# Substitutions in a nanobody designed against ribonuclease P protein component 2

The target was ribonuclease P protein component 2 from a Candidatus Bathyarchaeota archaeon: MSFSIFSDGVFNEKEVQDAVMESILQLYGLKGLSLIAPTLIEFDEKDQRGIIRCNHSYLRLMRASLAYVTSIRGSGASIIVKKVSGTIKSLKS

The starting nanobody, numbered sequentially along its chain, was: QVQLVESGGGLVQPGRSLRLSCAASGYTISRYFMAWYRQAPGKQRELVASISTDGRPYYADSVKGRFTISRDNGKNTVYLQMNSLKPEDTAVYYCNVVLKGYWGQGTQVTVSS

In silico complex, binder last:
């Protein structure tokens, strides 16, 4: 799935990774992390957009984890899912 | 090339301890969550422990209180201290860079009387 960050702040890949990981762990713990199996494929710091892959059977949990994020590095932020697809090519069109 | 190399596995009796190491090369792990997984023959790989970038540990219920995950970012290495080992802990243990999909080749741990 592709996503963008809506915030007054600008964040690097590590900060986005930390926010996503903390959300997954807070909501679903280690078992949820193992089931979702997320991979951050890319994050564009200039455009504040990225691509994250997960186990499609747990897509709803992945989306809930992204929606649960309300701040990144102490700044208010939302993660907005733009597109859901099985291929990276389709996500970038 | 990114490499993760696990070591420290072996055959031990129940109740004994092992310390696993995961040395990374070609990739600096200090900015990433790290994890240990295990896989027993014929079973799905399960997440055992994870450690945040600032050193906060997370454990599966089956190992909580017995296993300790730690990291030494200066050595680009993650550890798993395994105490009070049980036959159920028998598996190949893998380390992983979370969210990046980098995996080691694994180290065998066998707990048998």
């Amino acid at each position: 799935m592709s996503f963008s960050i809506f915030s007054d702040g600008v964040f690097n890949e590590k900060e986005v990774q930390d926010a996503v990981m903390e959300s997954i762990l807070q909501l679903y713990g280690l078992k949820g992390l193992s089931l979702i199996a997320p991979t951050l494929i890319e994050f564009d710091e200039k455009d504040q957009r990225g691509i994250i892959r997960c186990n499609h059977s747990y897509l709803r949990l992945m989306r809930a984890s992204l929606a649960y994020v309300t701040s990144i590095r102490g700044s208010g932020a939302s993660i907005i899912v733009k597109k859901v697809s099985g291929t990276i090519k389709s996500l970038k069109s | 090339q990114v490499q993760l190399v696990e070591s420290g596995g072996g055959l031990v009796q129940p109740g004994r301890s092992l310390r696993l190491s995961c040395a990374a090369s070609g990739y600096t792990i200090s900015r990433y969550f790290m994890a240990w997984y295990r896989q027993a023959p014929g079973k799905q790989r399960e997440l055992v422990a994870s450690i945040s970038t600032d050193g906060r540990p997370y454990y599966a219920d089956s190992v909580k209180g017995r296993f300790t995950i730690s990291r030494d970012n200066g050595k680009n290495t993650v550890y798993l201290q395994m105490n009070s080992l049980k036959p159920e802990d028998t598996a190949v243990y893998y380390c992983n860079v979370v969210l990046k999909g980098y995996w080691g080749q694994g180290t065998q741990v066998t707990v048998s009387s």

Every structure and outcome we discuss came from comparing computed predictions, and none was measured.

## Trial 1: leucine 99 to tyrosine

The binder bearing Tyr99 was predicted to underperform the reference, our best design so far, here the starting sequence. In CDR3, Leu99 had rested against target Gln17, Met21 and Pro38, with a backbone-to-backbone hydrogen bond to target Leu40. With tyrosine, the binder could not be placed confidently. Perhaps the bulky ring held the backbones apart.

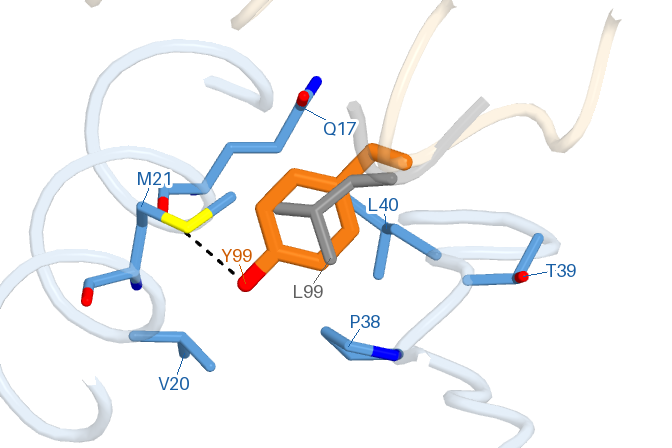
Leucine 99 to tyrosine, with the old side chain gray, the new one orange, and target residues including Met21 and Leu40 blue. The close-ups each come from a single predicted structure, whose polar contacts are dashed; the discussion ignores those that don't recur across predictions.

## Trial 2: phenylalanine 33 to leucine

The predicted affinity conferred by Leu33 trailed that of the reference. Phe33, in CDR1, had covered Asp18, Met21 and Leu25 on a target helix, and without it the binding geometry became uncertain. Leucine is also hydrophobic, so this patch probably needed the breadth of a ring.

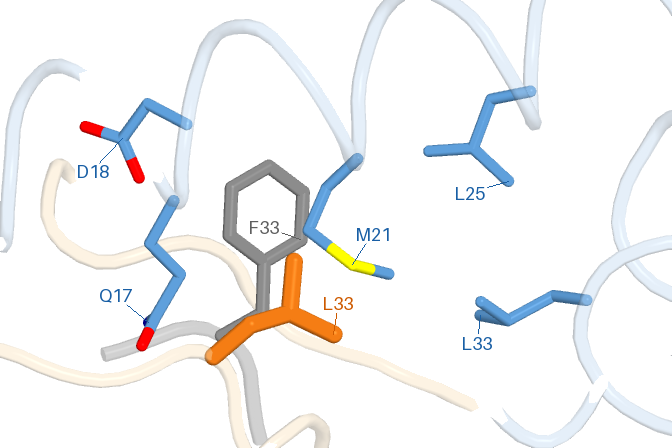
Phenylalanine 33 to leucine, beside target Asp18, Met21 and Leu25.

## Trial 3: phenylalanine 33 to tyrosine, serine 50 to arginine, leucine 99 to tyrosine

Once these substitutions were made, the modelled interaction was undermined, and no reliable arrangement emerged. Binder Ser50 had only grazed target Leu30, a poor partner for charged arginine. Tyr99 had already been unfavorable alone, however, so we could say little about its companions.

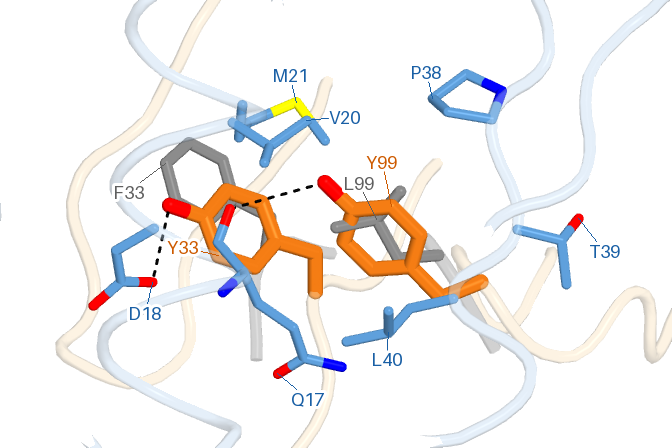
Leucine 99 and phenylalanine 33 each changed to tyrosine, near target Asp18, Met21 and Pro38.

## Trial 4: arginine 31 to glutamine, phenylalanine 33 to glycine

In predicted binding, Gln31 and Gly33 made the binder inferior to the reference. Arg31 had leaned on target Lys14 and made a backbone hydrogen bond to target Gln17. The new contacts could not be trusted, but glycine removed the whole ring at position 33, plausibly uncovering the hydrophobic patch.

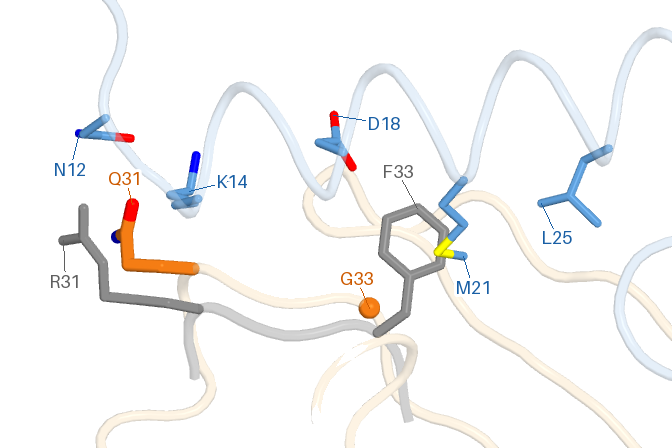
Phenylalanine 33 to glycine and arginine 31 to glutamine, with target Lys14, Met21 and Leu25.

## Trial 5: tyrosine 58 to valine

For the binder carrying Val58, the computed association was disfavored relative to the reference. Tyr58, in CDR2, had lain across target Leu25 and Leu30. The variant found no convincing position, possibly because valine, short and branched near the backbone, could not reach those leucines.

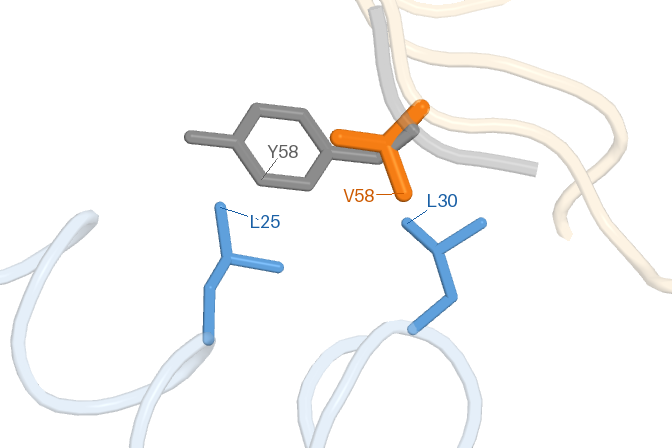
Tyrosine 58 to valine, opposite target Leu25 and Leu30.

## Trial 6: arginine 31 to methionine, threonine 53 to isoleucine, tyrosine 58 to proline

With these substitutions, the complex was expected to be less stable, and its geometry was unresolved. Binder Arg31 and Thr53 had both touched target Lys14, and both became nonpolar. Proline also removed the ring facing the target leucines and may have distorted the backbone. Any of these could have contributed.

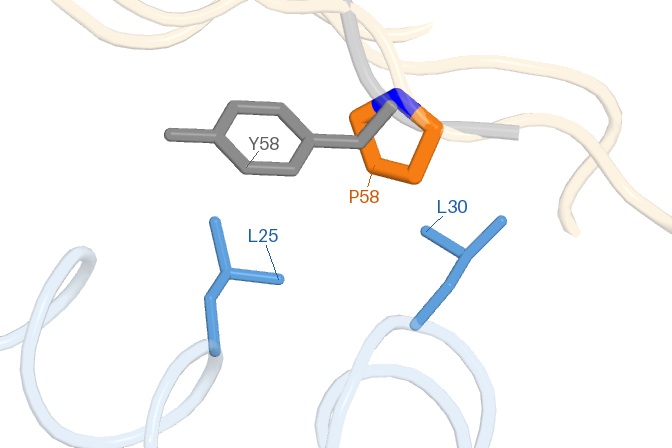
Tyrosine 58 to proline, beside target Leu25 and Leu30.

## Trial 7: phenylalanine 33 to tryptophan

The binder bearing Trp33 was predicted to outperform the reference by a wide margin. Tryptophan kept the contacts with target Asp18, Met21 and Leu25 and extended to Gln17 and Glu22. It also gained a hydrogen bond to Asp18 and a backbone hydrogen bond to Gln17, although binder Tyr32 drew away from that glutamine.

The indole offers a broader surface and an NH donor, which likely suited a helix presenting hydrophobic and acidic side chains together. This design became the reference.

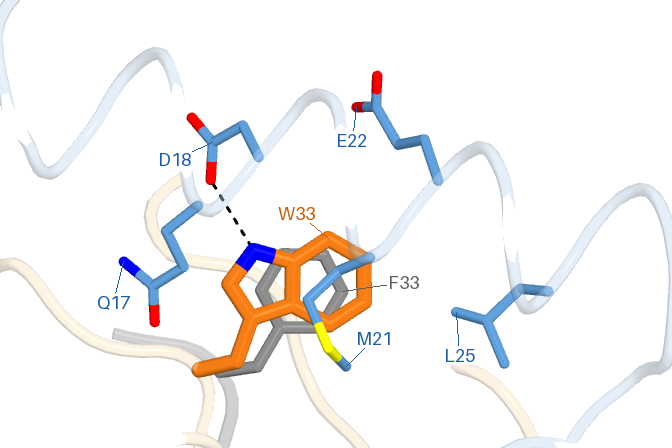
Phenylalanine 33 to tryptophan, with target Gln17, Asp18, Met21, Glu22 and Leu25.

## Trial 8: tyrosine 32 to histidine, arginine 56 to tyrosine, tyrosine 58 to phenylalanine

The predicted affinity conferred by this set fell far below the reference's, with no dependable placement. Binder Arg56 had formed a salt bridge with target Glu22, which neutral tyrosine could not reproduce. That seemed the likeliest cost, since Tyr32 had hardly met the target and position 58 kept its ring, but the effects were not separated.

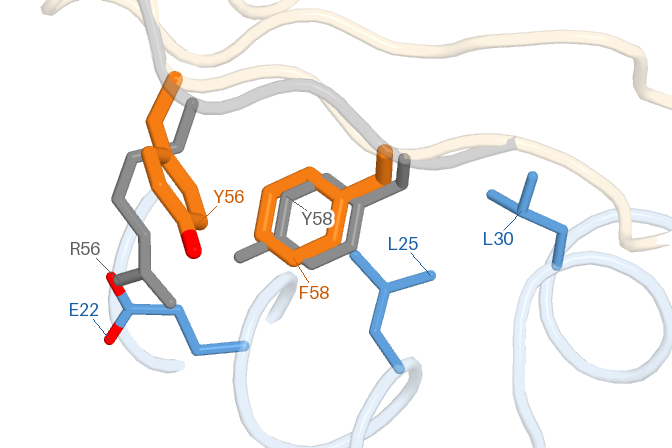
Tyrosine 58 to phenylalanine and arginine 56 to tyrosine, near target Glu22, Leu25 and Leu30.

## Trial 9: arginine 31 to threonine, methionine 34 to leucine

Once Thr31 and Leu34 were introduced, the modelled interaction was strengthened. Thr31 kept the backbone hydrogen bond to target Gln17 and settled against target Lys14, a contact Arg31 no longer made in the reference. Removing a positive charge beside that lysine may have helped. Position 34 had no steady target contact before or after, so any contribution was presumably indirect. Both substitutions were carried forward.

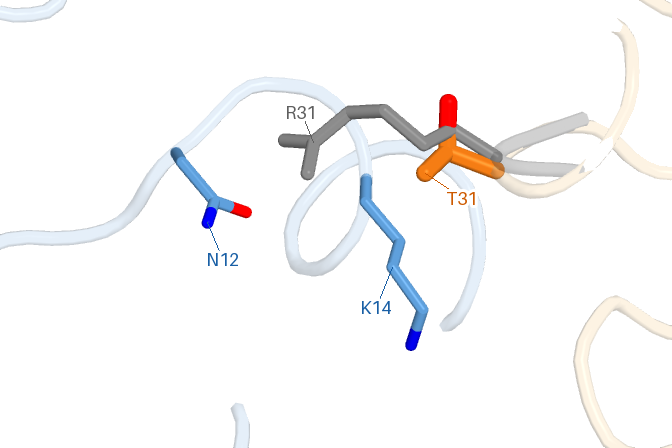
Arginine 31 to threonine, beside target Asn12 and Lys14.

## Trial 10: tryptophan 33 to alanine, tyrosine 58 to glutamate

In predicted binding, Ala33 and Glu58 left the binder far inferior to the reference, without a credible docking position. Alanine gave up the indole's packing and its hydrogen bond to target Asp18, while glutamate put a charge where tyrosine had met target Leu25 and Leu30. Both were plausible liabilities.

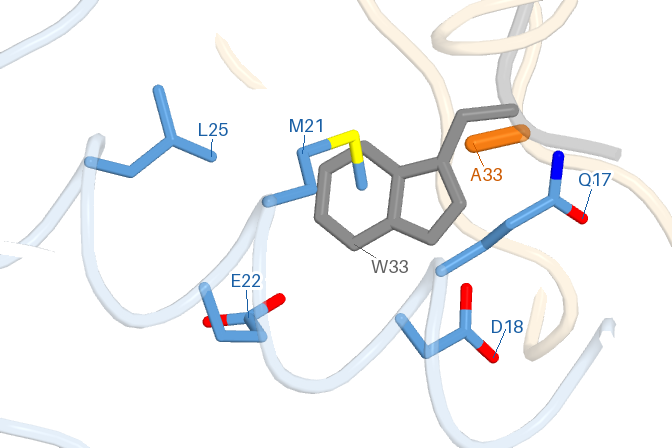
Tryptophan 33 to alanine, with target Asp18, Met21 and Leu25.

## Trial 11: tyrosine 32 to asparagine

For the binder carrying Asn32, the computed association was about on par with the reference. Tyr32 had only brushed target Glu13 and Gln17, and asparagine still brushed Gln17, so the ring apparently contributed little. The reference kept its tyrosine.

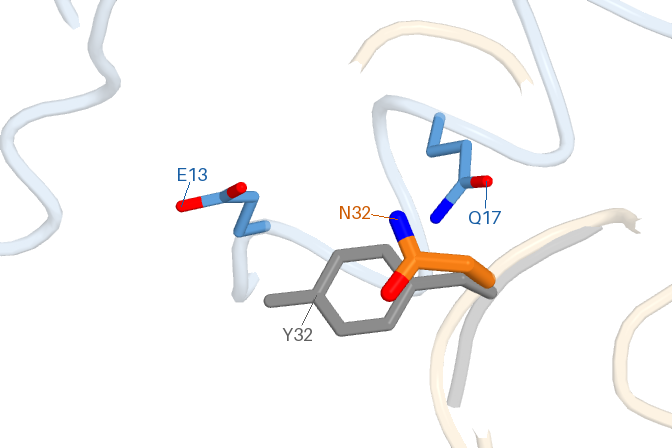
Tyrosine 32 to asparagine, near target Glu13 and Gln17.

## Trial 12: tyrosine 32 to leucine, arginine 56 to aspartate, leucine 99 to isoleucine

With these substitutions, the complex was expected to be much less stable. Binder Leu32 remained peripheral. Ile99 kept the backbone bond to target Leu40 and most of its packing, trading target Pro38 for Thr39. Asp56, however, lost the salt bridge and all steady contact. We could reasonably suspect the charge reversal beside target Glu22, although it was never tried alone.

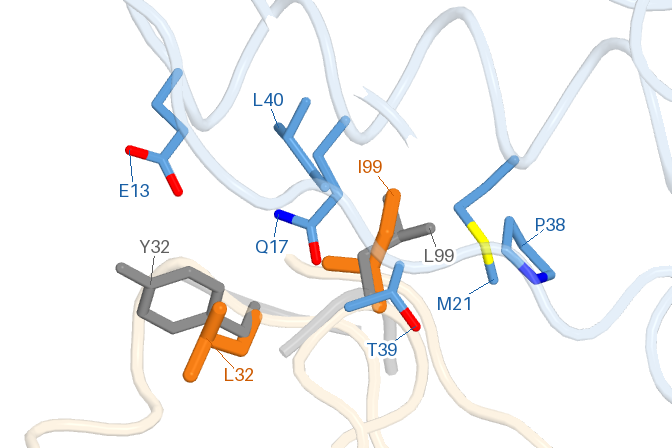
Leucine 99 to isoleucine and tyrosine 32 to leucine, with target Gln17, Met21, Thr39 and Leu40.

## Trial 13: serine 50 to tyrosine, lysine 100 to glutamine

The binder bearing Tyr50 and Gln100 was predicted to fall far short of the reference, and its orientation was uncertain. Ser50 had sat lightly against target Met21 and Leu30, perhaps with no room for a ring. Glutamine, meanwhile, lacked the charge behind Lys100's salt bridge to target Glu13.

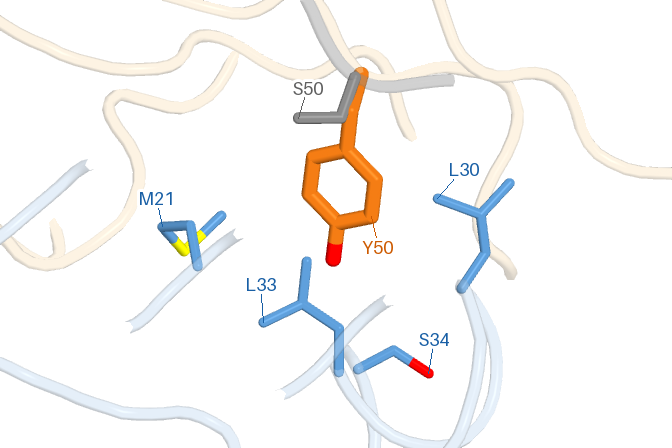
Serine 50 to tyrosine, among target Met21, Leu30, Leu33 and Ser34.

## Trial 14: tyrosine 58 to leucine

The predicted affinity conferred by Leu58 trailed that of the reference. Leucine touched target Leu25 and Leu30 just as tyrosine had, so the contacts did not explain the decline.

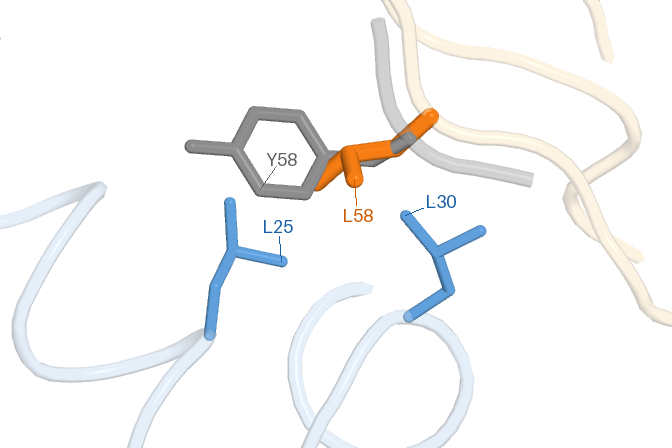
Tyrosine 58 to leucine, opposite target Leu25 and Leu30.

## Trial 15: threonine 53 to glutamate, leucine 99 to tyrosine

Once Glu53 and Tyr99 were introduced, the modelled interaction was severely undermined, leaving no trustworthy structure. In the reference, binder Thr53 hydrogen-bonded to target Lys14 and Asp18. A hydroxyl can serve both partners, whereas glutamate would probably repel the aspartate. Tyr99 had also been unfavorable by itself, so the cost may have been shared.

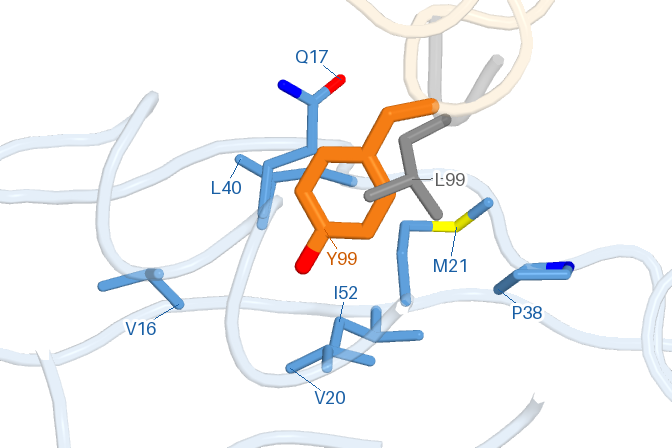
Leucine 99 to tyrosine, near target Gln17, Met21, Pro38 and Leu40.

## Trial 16: tyrosine 32 to asparagine, tyrosine 58 to leucine, valine 98 to leucine

In predicted binding, this combination made the binder superior to the reference. Leu98 kept valine's contact with target Met21 and also reached target Leu33, while Leu58 stayed against target Leu25 and Leu30. Asn32 now hydrogen-bonded to target Gln17, although that glutamine lost its backbone bonds from binder Thr31 and Trp33, and its packing with Trp33.

On the same reference, Asn32 alone had been neutral and Leu58 alone unfavorable. That pointed to Leu98's longer reach, or to cooperation among the substitutions, but Leu98 was never isolated. All three were carried forward.

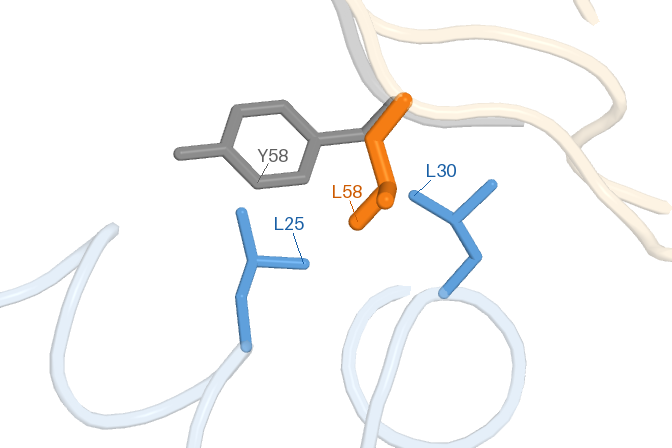
Tyrosine 58 to leucine, with target Leu25 and Leu30.

## Trial 17: serine 50 to aspartate, leucine 99 to valine

For the binder carrying Asp50 and Val99, the computed association was strongly disfavored relative to the reference, with no clear binding mode. Aspartate may have buried a charge near target Leu30, and valine may have been too short to span target Gln17, Met21 and Pro38 as leucine had.

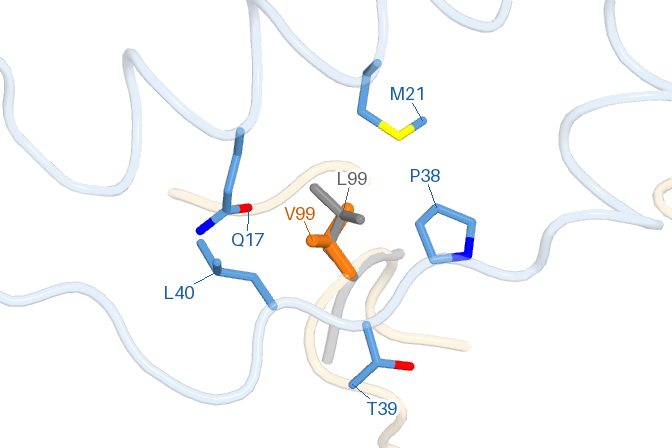
Leucine 99 to valine, beside target Gln17, Met21 and Pro38.

## Trial 18: serine 50 to tyrosine, leucine 98 to histidine, lysine 100 to proline

With these substitutions, the complex was expected to be far less stable, and its contacts could not be assigned. Histidine brought polarity where Leu98 had met target Met21 and Leu33. Proline removed the charge paired with target Glu13 and might have bent CDR3, while Tyr50 again risked crowding.

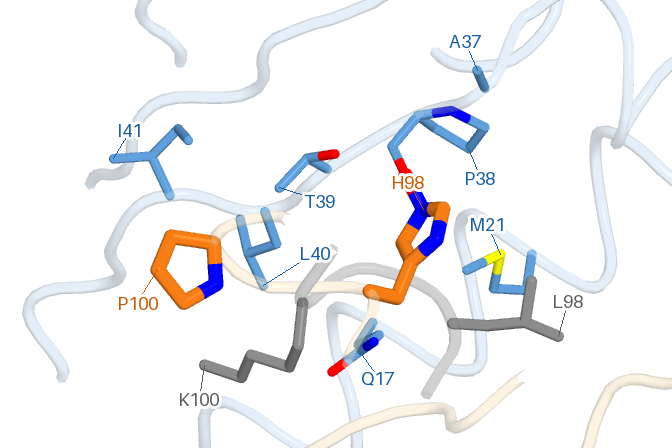
Leucine 98 to histidine and lysine 100 to proline, near target Met21, Pro38 and Leu40.

## Trial 19: leucine 99 to valine, lysine 100 to histidine

The binder bearing Val99 and His100 was predicted to underperform the reference greatly, and could not be positioned reliably. Valine shortened the side chain facing target Met21 and Pro38, and histidine, mostly neutral, was unlikely to sustain the salt bridge to target Glu13. Either could have mattered.

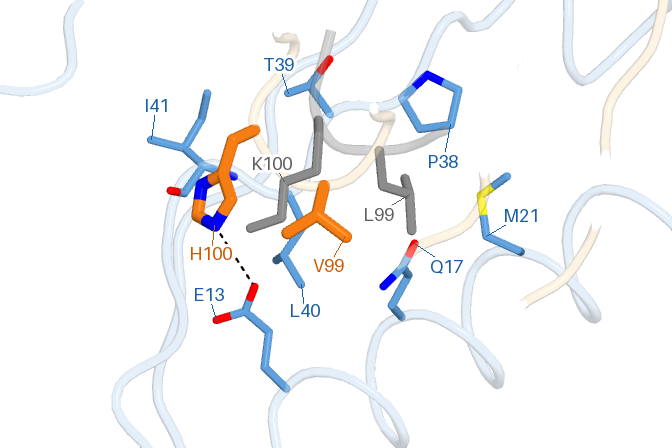
Leucine 99 to valine and lysine 100 to histidine, with target Glu13, Met21 and Pro38.

## The final design and what the target favored

The overall best came from trial 16 and had a confidently modelled interface. Carrying Thr31, Asn32, Trp33, Leu34, Leu58 and Leu98, it was predicted to bind far better than the start.

Its sequence was: QVQLVESGGGLVQPGRSLRLSCAASGYTISTNWLAWYRQAPGKQRELVASISTDGRPLYADSVKGRFTISRDNGKNTVYLQMNSLKPEDTAVYYCNVLLKGYWGQGTQVTVSS

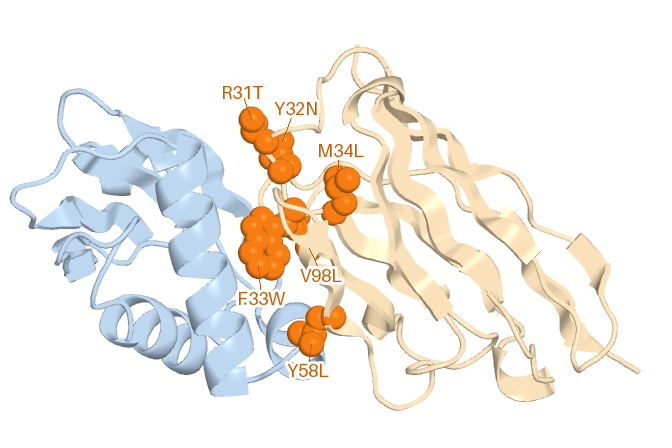
The final complex, with the target pale blue, the binder pale orange and side chains differing from the start as orange spheres.

The predictions favored hydrophobic coverage of target Met21, Leu25, Leu30 and Leu33. The clearest preference was for tryptophan at binder position 33, a broad ring that also hydrogen-bonded to target Asp18. Binder leucines at 47, 58, 98 and 99 completed the surface, with Leu99 pairing its backbone with target Leu40. Leu58 was accepted only in combination; as a single change, it lost to tyrosine.

Around that core, the favored designs kept positive charges at binder positions 56 and 100, facing target Glu22 and Glu13. The best also had small polar residues at 31, 32 and 53, near target Lys14, Gln17 and Asp18.

The predictions argued against shrinking binder position 33, valine at 58 and tyrosine at 99. Less certainly, because these changes came in groups, they also argued against losing either salt bridge, shortening Leu99, or replacing Ser50 with something bulky or charged.